Mutations in a nanobody modelled against a plant K Homology domain-containing protein

The target was a K Homology domain-containing protein from Mesangiospermae.

Target sequence, possibly one domain of the protein: MYRGSQPAIITSTTVEVVVPRSLVPIIHGEDGACLKQIRQFSDAKITITEPKPGSAETVIIISGTPEQTHAAQSLIQAFVMSERESA

Starting nanobody (VHH), numbered sequentially along the chain: EVQLVESGGGLVQAGGSLRLFCAASGFTDSDSPMAWLRQAPGKRREWVALIESNGKTLYADSVKDRFTISRDNAKNTVSLQMNSLKPEDTAIYFCARLYDLFDFLWGQGTQVTVSS

Every structure, and every gain, loss or neutral effect described here, was computed rather than measured.

1. There was reason to expect that P to K at position 33 (CDR1), E to D at 52 and N to Y at 54 (CDR2), and F to A at 104 (CDR3) together made binding weaker. In the starting design, P33 lay against target S74, E52 touched F41 and A71 and hydrogen-bonded to S74, N54 hydrogen-bonded to E67, and F104 covered Q77 and M81. The mutant could not be placed reliably, and no single mutation could be blamed. The starting sequence remained the working design.

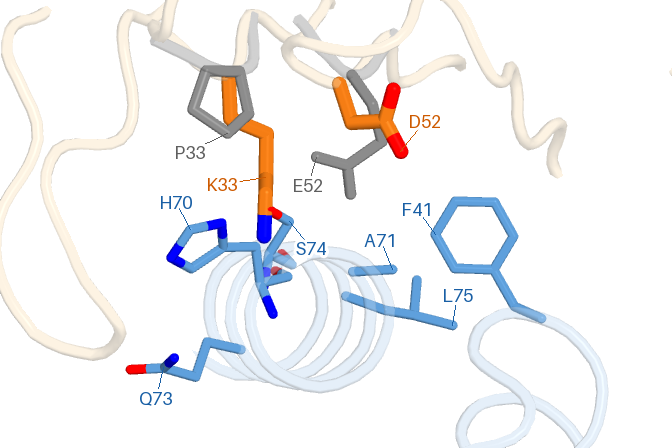
E to D at position 52 and P to K at 33, overlaid on the earlier pose, with old side chains in gray, new ones in orange and target residues, including F41, H70 and S74, in blue. The close-ups each come from a single predicted structure, whose polar contacts are dashed; the text follows the consensus of the predictions, so the two can differ.

2. Checked in silico, L to Q at position 50 and L to W at 58 (CDR2), with A to L at 96 and D to H at 100 (CDR3), looked like a large downgrade in binding. Both leucines had rested on target F41 and L75, A96 had touched M81, and the D100 backbone had hydrogen-bonded to Q77. No dependable pose emerged. A polar group and a bulky ring may have disturbed the hydrophobic patch at F41 and L75, although their effects were not separated from the others.

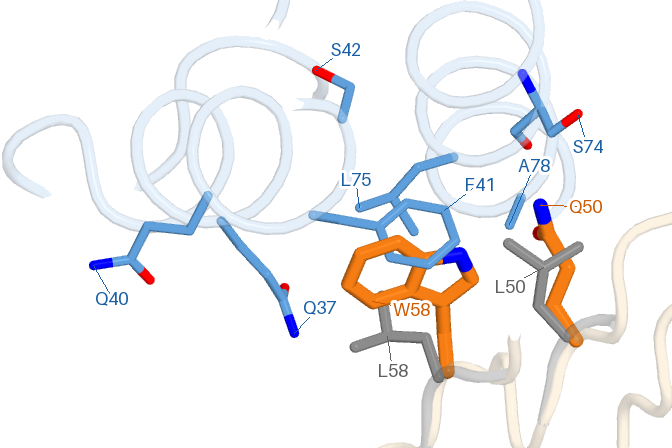
L to Q at position 50 and L to W at 58, overlaid on the earlier pose near target Q37, F41 and L75.

3. In silico, L to W at position 50 lowered affinity for the target. Binder L50 had sat among F41, S74 and L75, where two target helices contributed to the site. The mutant's placement was uncertain, but since tryptophan is also hydrophobic, its size or shape was the likelier problem. L50 was retained.

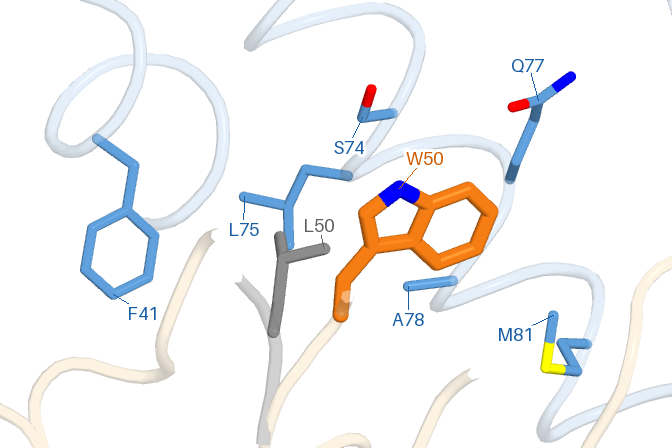
L to W at position 50, with target F41, S74, L75 and A78.

4. With K to Y at position 56 (CDR2), predicted binding deteriorated relative to the working design. Binder K56 had lain along target F41 and hydrogen-bonded to its backbone. Lysine offers a flexible hydrocarbon stem ending in a hydrogen-bond donor, an arrangement that a rigid tyrosine perhaps could not reproduce. No trustworthy pose was available to check this, and K56 stayed.

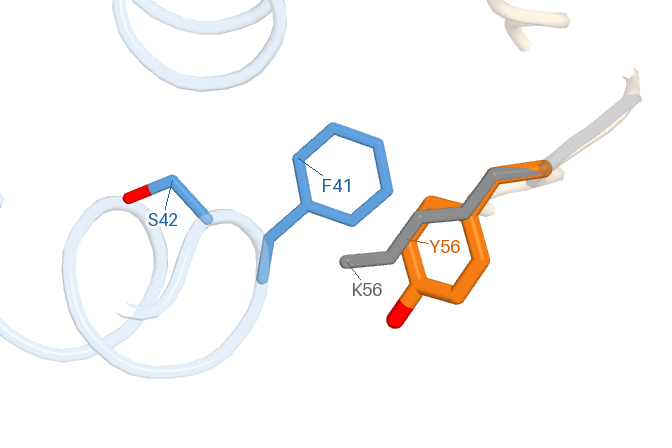
K to Y at position 56, overlaid on the earlier pose beside target F41 and S42.

5. The mutant with F to E at position 104 was predicted to bind more tightly than the working design. Glutamate preserved the packing of F104 against target Q77 and M81, and added a hydrogen bond to Q77 and a salt bridge to R84 in the loop beyond that helix. These polar interactions apparently outweighed the loss of contacts from binder A96 to M81 and binder L101 to I76. The mutant became the working design.

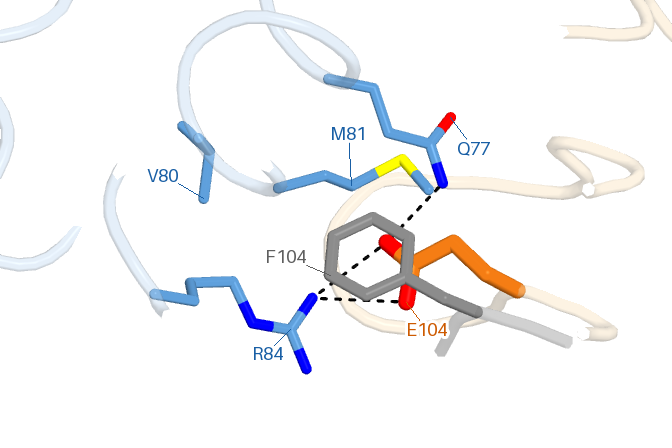
F to E at position 104, with target Q77, V80, M81 and R84.

6. What E to W at position 52 produced in the model was weaker binding. Tryptophan touched target F41 and S74 but lacked the glutamate's hydrogen bond to S74 and its contact with A71. Other binder residues shifted: P33 reached H70, L50 exchanged S74 for A78, and W47 lost L75. The large ring seemed to unsettle the surrounding packing, and the mutation was not kept.

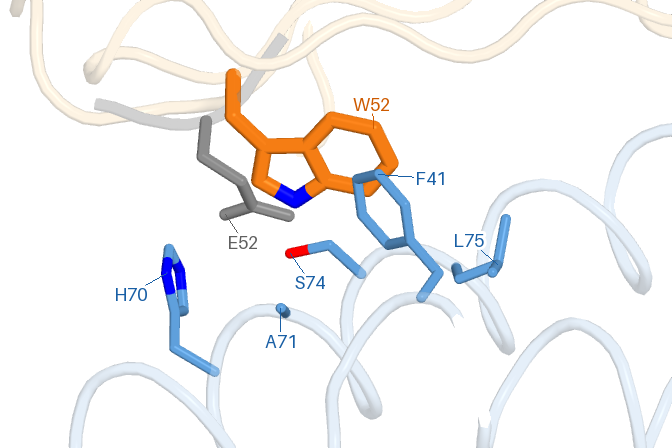
E to W at position 52, with target F41, H70, A71 and S74.

7. There was reason to expect that L to A at position 58 made binding stronger. Leucine had touched target Q37, F41 and L75, whereas alanine touched only F41. However, the backbone of neighbouring binder Y59 now hydrogen-bonded to Q37, suggesting that a smaller side chain let CDR2 settle closer to the target. Although the salt bridge from binder R44 to target E83 disappeared, this mutant became the working design.

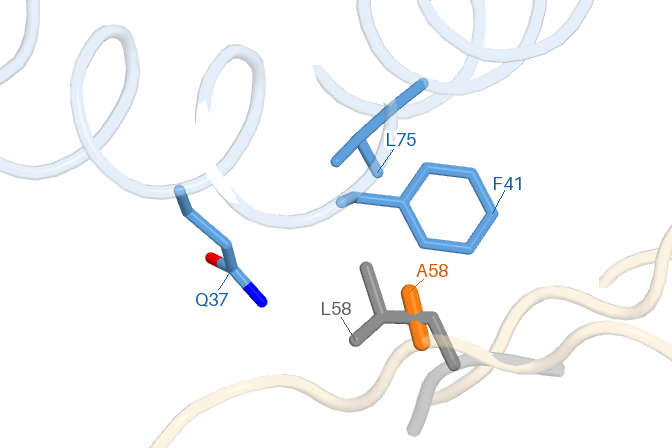
L to A at position 58, with target Q37, F41 and L75.

8. Checked in silico, E to L at position 52 and T to A at 57 (CDR2), with D to T at 100 and D to S at 103 (CDR3), looked like an upgrade in binding. L52 gave up the glutamate's hydrogen bonds, by then to target H70 and S74, and fitted against F41 and A71. Residue 57 still only grazed F41, and residue 100 kept its backbone hydrogen bond to Q77. S103 formed its own backbone hydrogen bond to Q77, which D103 had scarcely reached. Hydrophobic packing, the new bond or the removal of negative charge could each have helped. All four mutations entered the working design, with none individually credited.

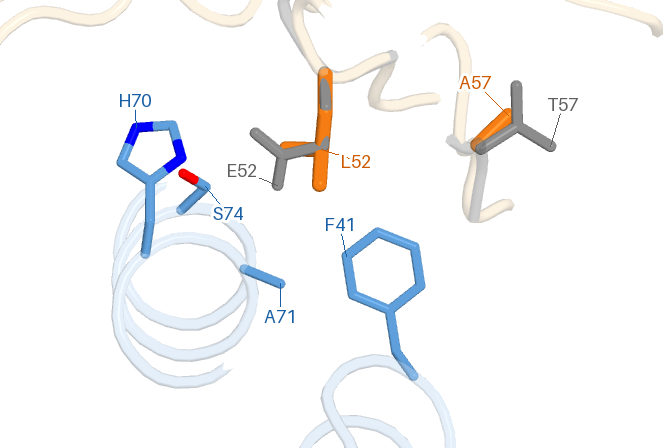
E to L at position 52 and T to A at 57, with target F41, H70, A71 and S74.

9. In silico, L to P at position 50, K to T at 56, L to F at 101 and E to Y at 104 together lowered affinity sharply. The replaced residues spanned the interface: L50 and K56 met target F41, L101 met Q77 and V80, and E104 met Q77 and M81. No convincing pose was found. Proline may have distorted the binder's strand, and threonine was probably too short to stand in for lysine, but the cause remained unresolved. The set was discarded.

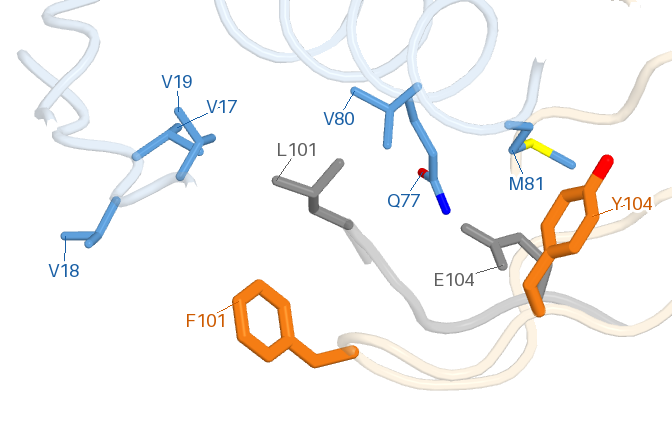
L to F at position 101 and E to Y at 104, overlaid on the earlier pose near target Q77, V80 and M81.

10. With L to F at position 52, predicted binding deteriorated greatly relative to the working design. Phenylalanine kept the leucine's contacts with target F41 and A71 and also reached H70 and S74, but binder L50 lost its contact with F41. As with tryptophan here, an aromatic ring appeared to gain surface at the expense of neighbouring packing. L52 was retained.

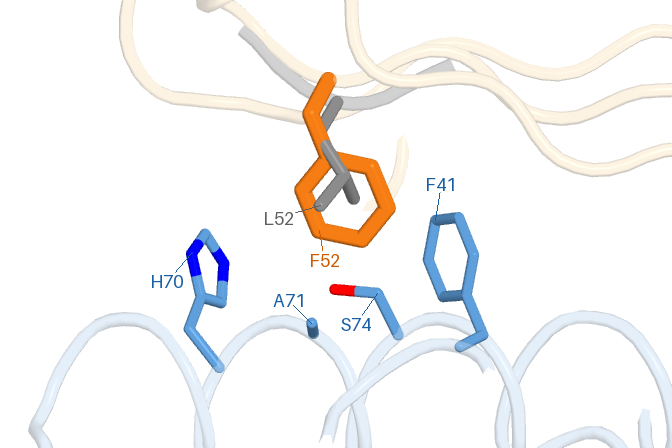
L to F at position 52, with target F41, H70, A71 and S74.

11. The mutant with L to F at position 50 was predicted to bind far less tightly than the working design. F50 touched the same target residues as leucine, F41, S74 and L75, and binder L98 gained a contact with A78. The contacts therefore did not explain the decline. Together with the tryptophan result, it suggested that this site accommodated flat rings poorly. L50 stayed.

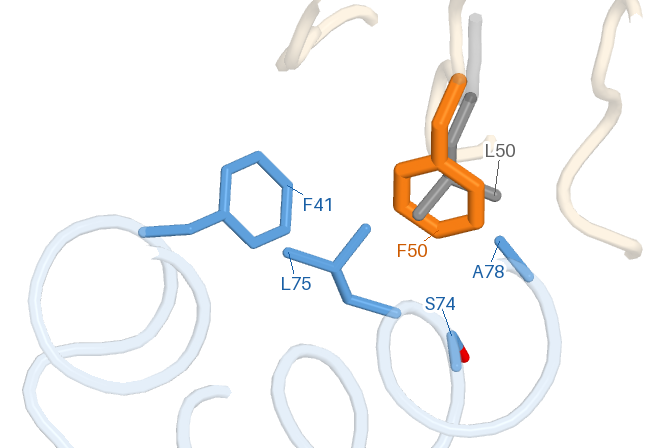
L to F at position 50, with target F41, S74, L75 and A78.

12. What L to Q at position 50 produced in the model was much weaker binding. Glutamine hydrogen-bonded to target S74 and still touched L75, but left F41. Elsewhere, binder W47 gained a contact with Q37 and E104 stopped packing against Q77. The hydrogen bond was presumably poor compensation for placing an amide in a largely hydrophobic site, and the mutation was dropped.

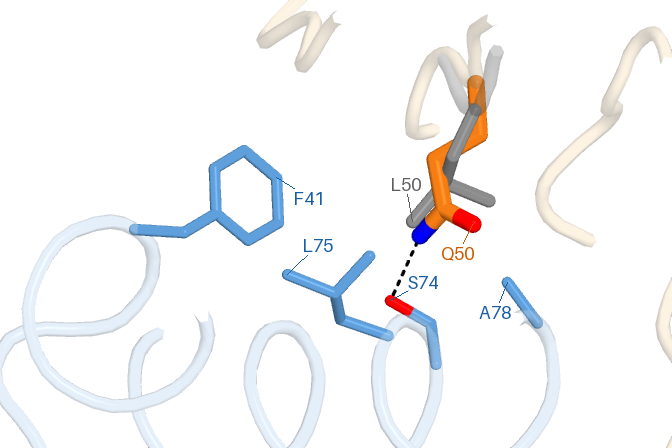
L to Q at position 50, with target F41, S74, L75 and A78.

13. There was reason to expect that D to S at position 31 (CDR1) made binding neither appreciably stronger nor weaker. Both side chains only brushed target H70, so the charge at this peripheral position seemed to matter little. The working design kept D31.

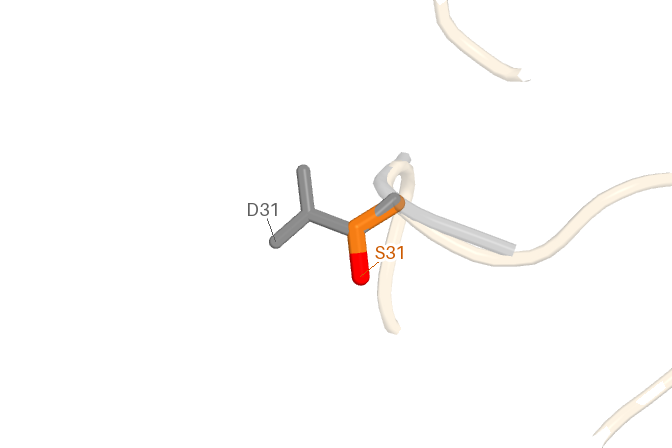
D to S at position 31, with no target residue near enough to be drawn.

14. Checked in silico, F to I at position 102 (CDR3) looked like a downgrade in binding. Phenylalanine had covered a hydrophobic patch formed by target P20, L23 and V80. Isoleucine left that patch and made only marginal contact with Q77. Binder L101 also moved from V80 to V17, and E104 lost its packing against Q77. The ring's reach probably helped to seat this part of the loop, and F102 was retained.

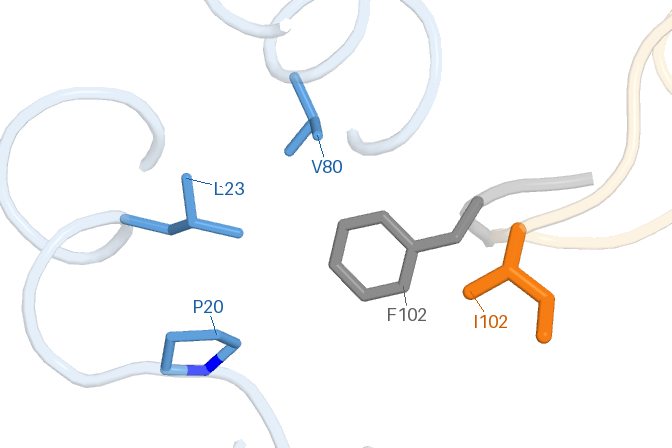
F to I at position 102, with target P20, L23 and V80.

15. In silico, D to W at position 31, L to Y at 52, L to I at 101 and F to I at 102 together lowered affinity markedly. D31 had been peripheral, but L52 had rested on target F41 and A71, and L101 and F102 had both met V80. The mutant had no reliable pose. The result agreed with the separate declines for I102 and for rings at position 52, although each mutation's share was unknown. None was kept.

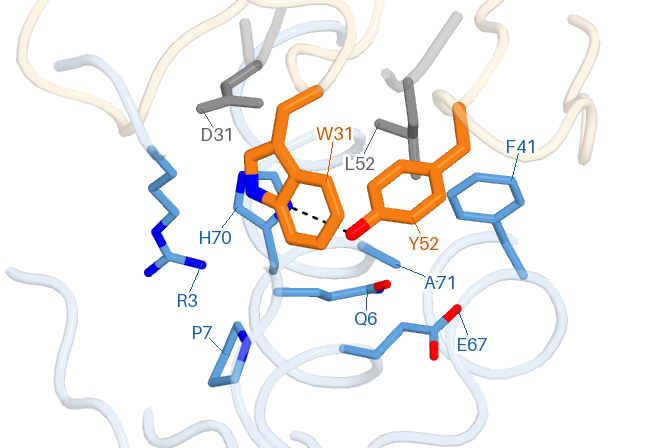
L to Y at position 52 and D to W at 31, with target residues including F41, E67, H70 and A71.

16. With L to N at position 52, predicted binding deteriorated greatly relative to the working design. Asparagine still touched target F41 and formed a hydrogen bond to S74, as the original glutamate had, but lost A71. Although close to leucine in size, it was polar, which suggested that nonpolar contact was worth more here than the hydrogen bond. L52 stayed.

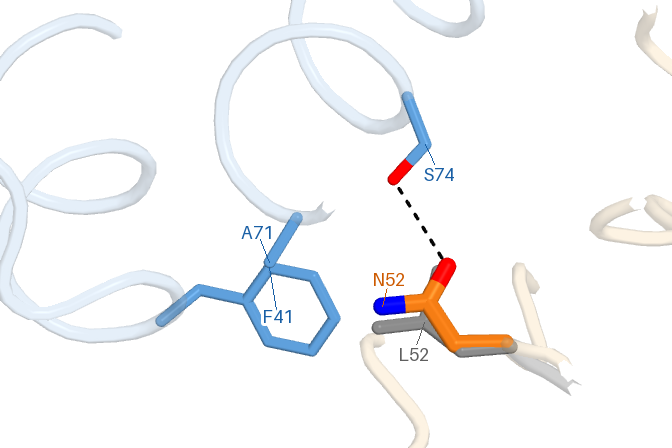
L to N at position 52, with target F41, A71 and S74.

17. The mutant with D to Y at position 31 was predicted to bind about as tightly as the working design. Like aspartate and serine, tyrosine hardly reached target H70, so added bulk apparently found nothing useful to pack against. D31 was left in place.

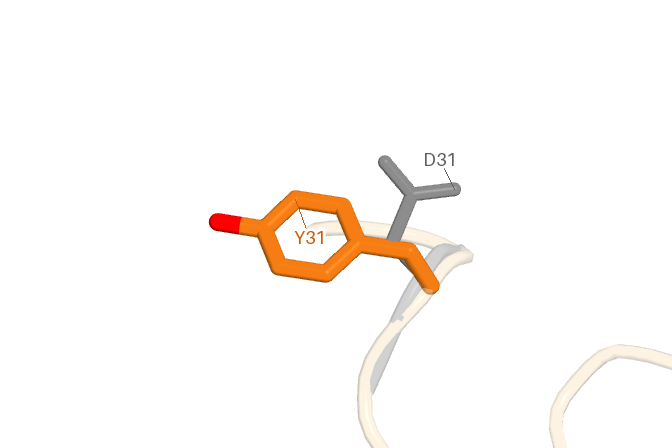
D to Y at position 31, with no target residue near enough to be drawn.

The best design overall was mutant 8, which carried E to L at position 52, T to A at 57, L to A at 58, D to T at 100, D to S at 103 and F to E at 104. It was predicted to bind far better than the starting nanobody, and its interface was modelled with confidence.

Final sequence: EVQLVESGGGLVQAGGSLRLFCAASGFTDSDSPMAWLRQAPGKRREWVALILSNGKAAYADSVKDRFTISRDNAKNTVSLQMNSLKPEDTAIYFCARLYTLFSELWGQGTQVTVSS

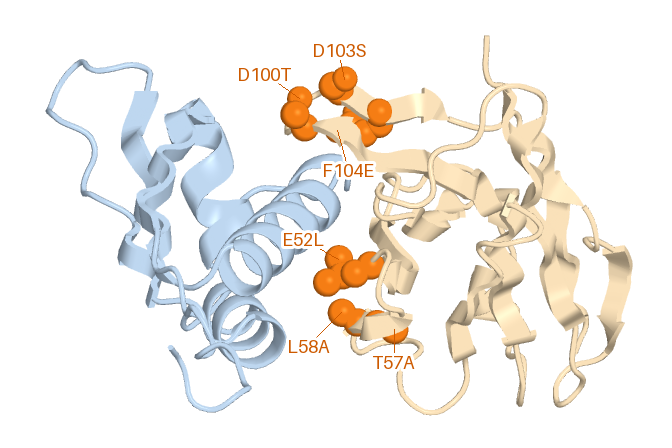
The whole final complex, with the target in pale blue, the binder in pale orange and side chains differing from the start as orange spheres.

Against target F41, A71 and L75, the predictions favored compact aliphatic side chains: leucine at binder positions 50 and 52, and alanine at 58, with the Y59 backbone bonding to Q37. They also favored lysine at 56, reaching the F41 backbone. Aromatic rings at 50, 52 or 56 were disfavored, as were the amides tried at 50 and 52, even though these hydrogen-bonded to S74.

In CDR3, the predictions favored phenylalanine over isoleucine at 102, against target P20, L23 and V80. Target Q77 was engaged by the binder backbone at 100 and 103 and by glutamate at 104, whose salt bridge to R84 did not persist in the final model. Binder L98 and L101 and framework residues L37, R44, R45, W47 and W106 completed the interface along target L75 to E85, but were never mutated alone, so their preferences remained untested. Position 31 was indifferent to serine or tyrosine. Overall, the predictions favored a close hydrophobic fit around F41 and hydrogen bonding around Q77, and additional contacts alone did not ensure an improvement.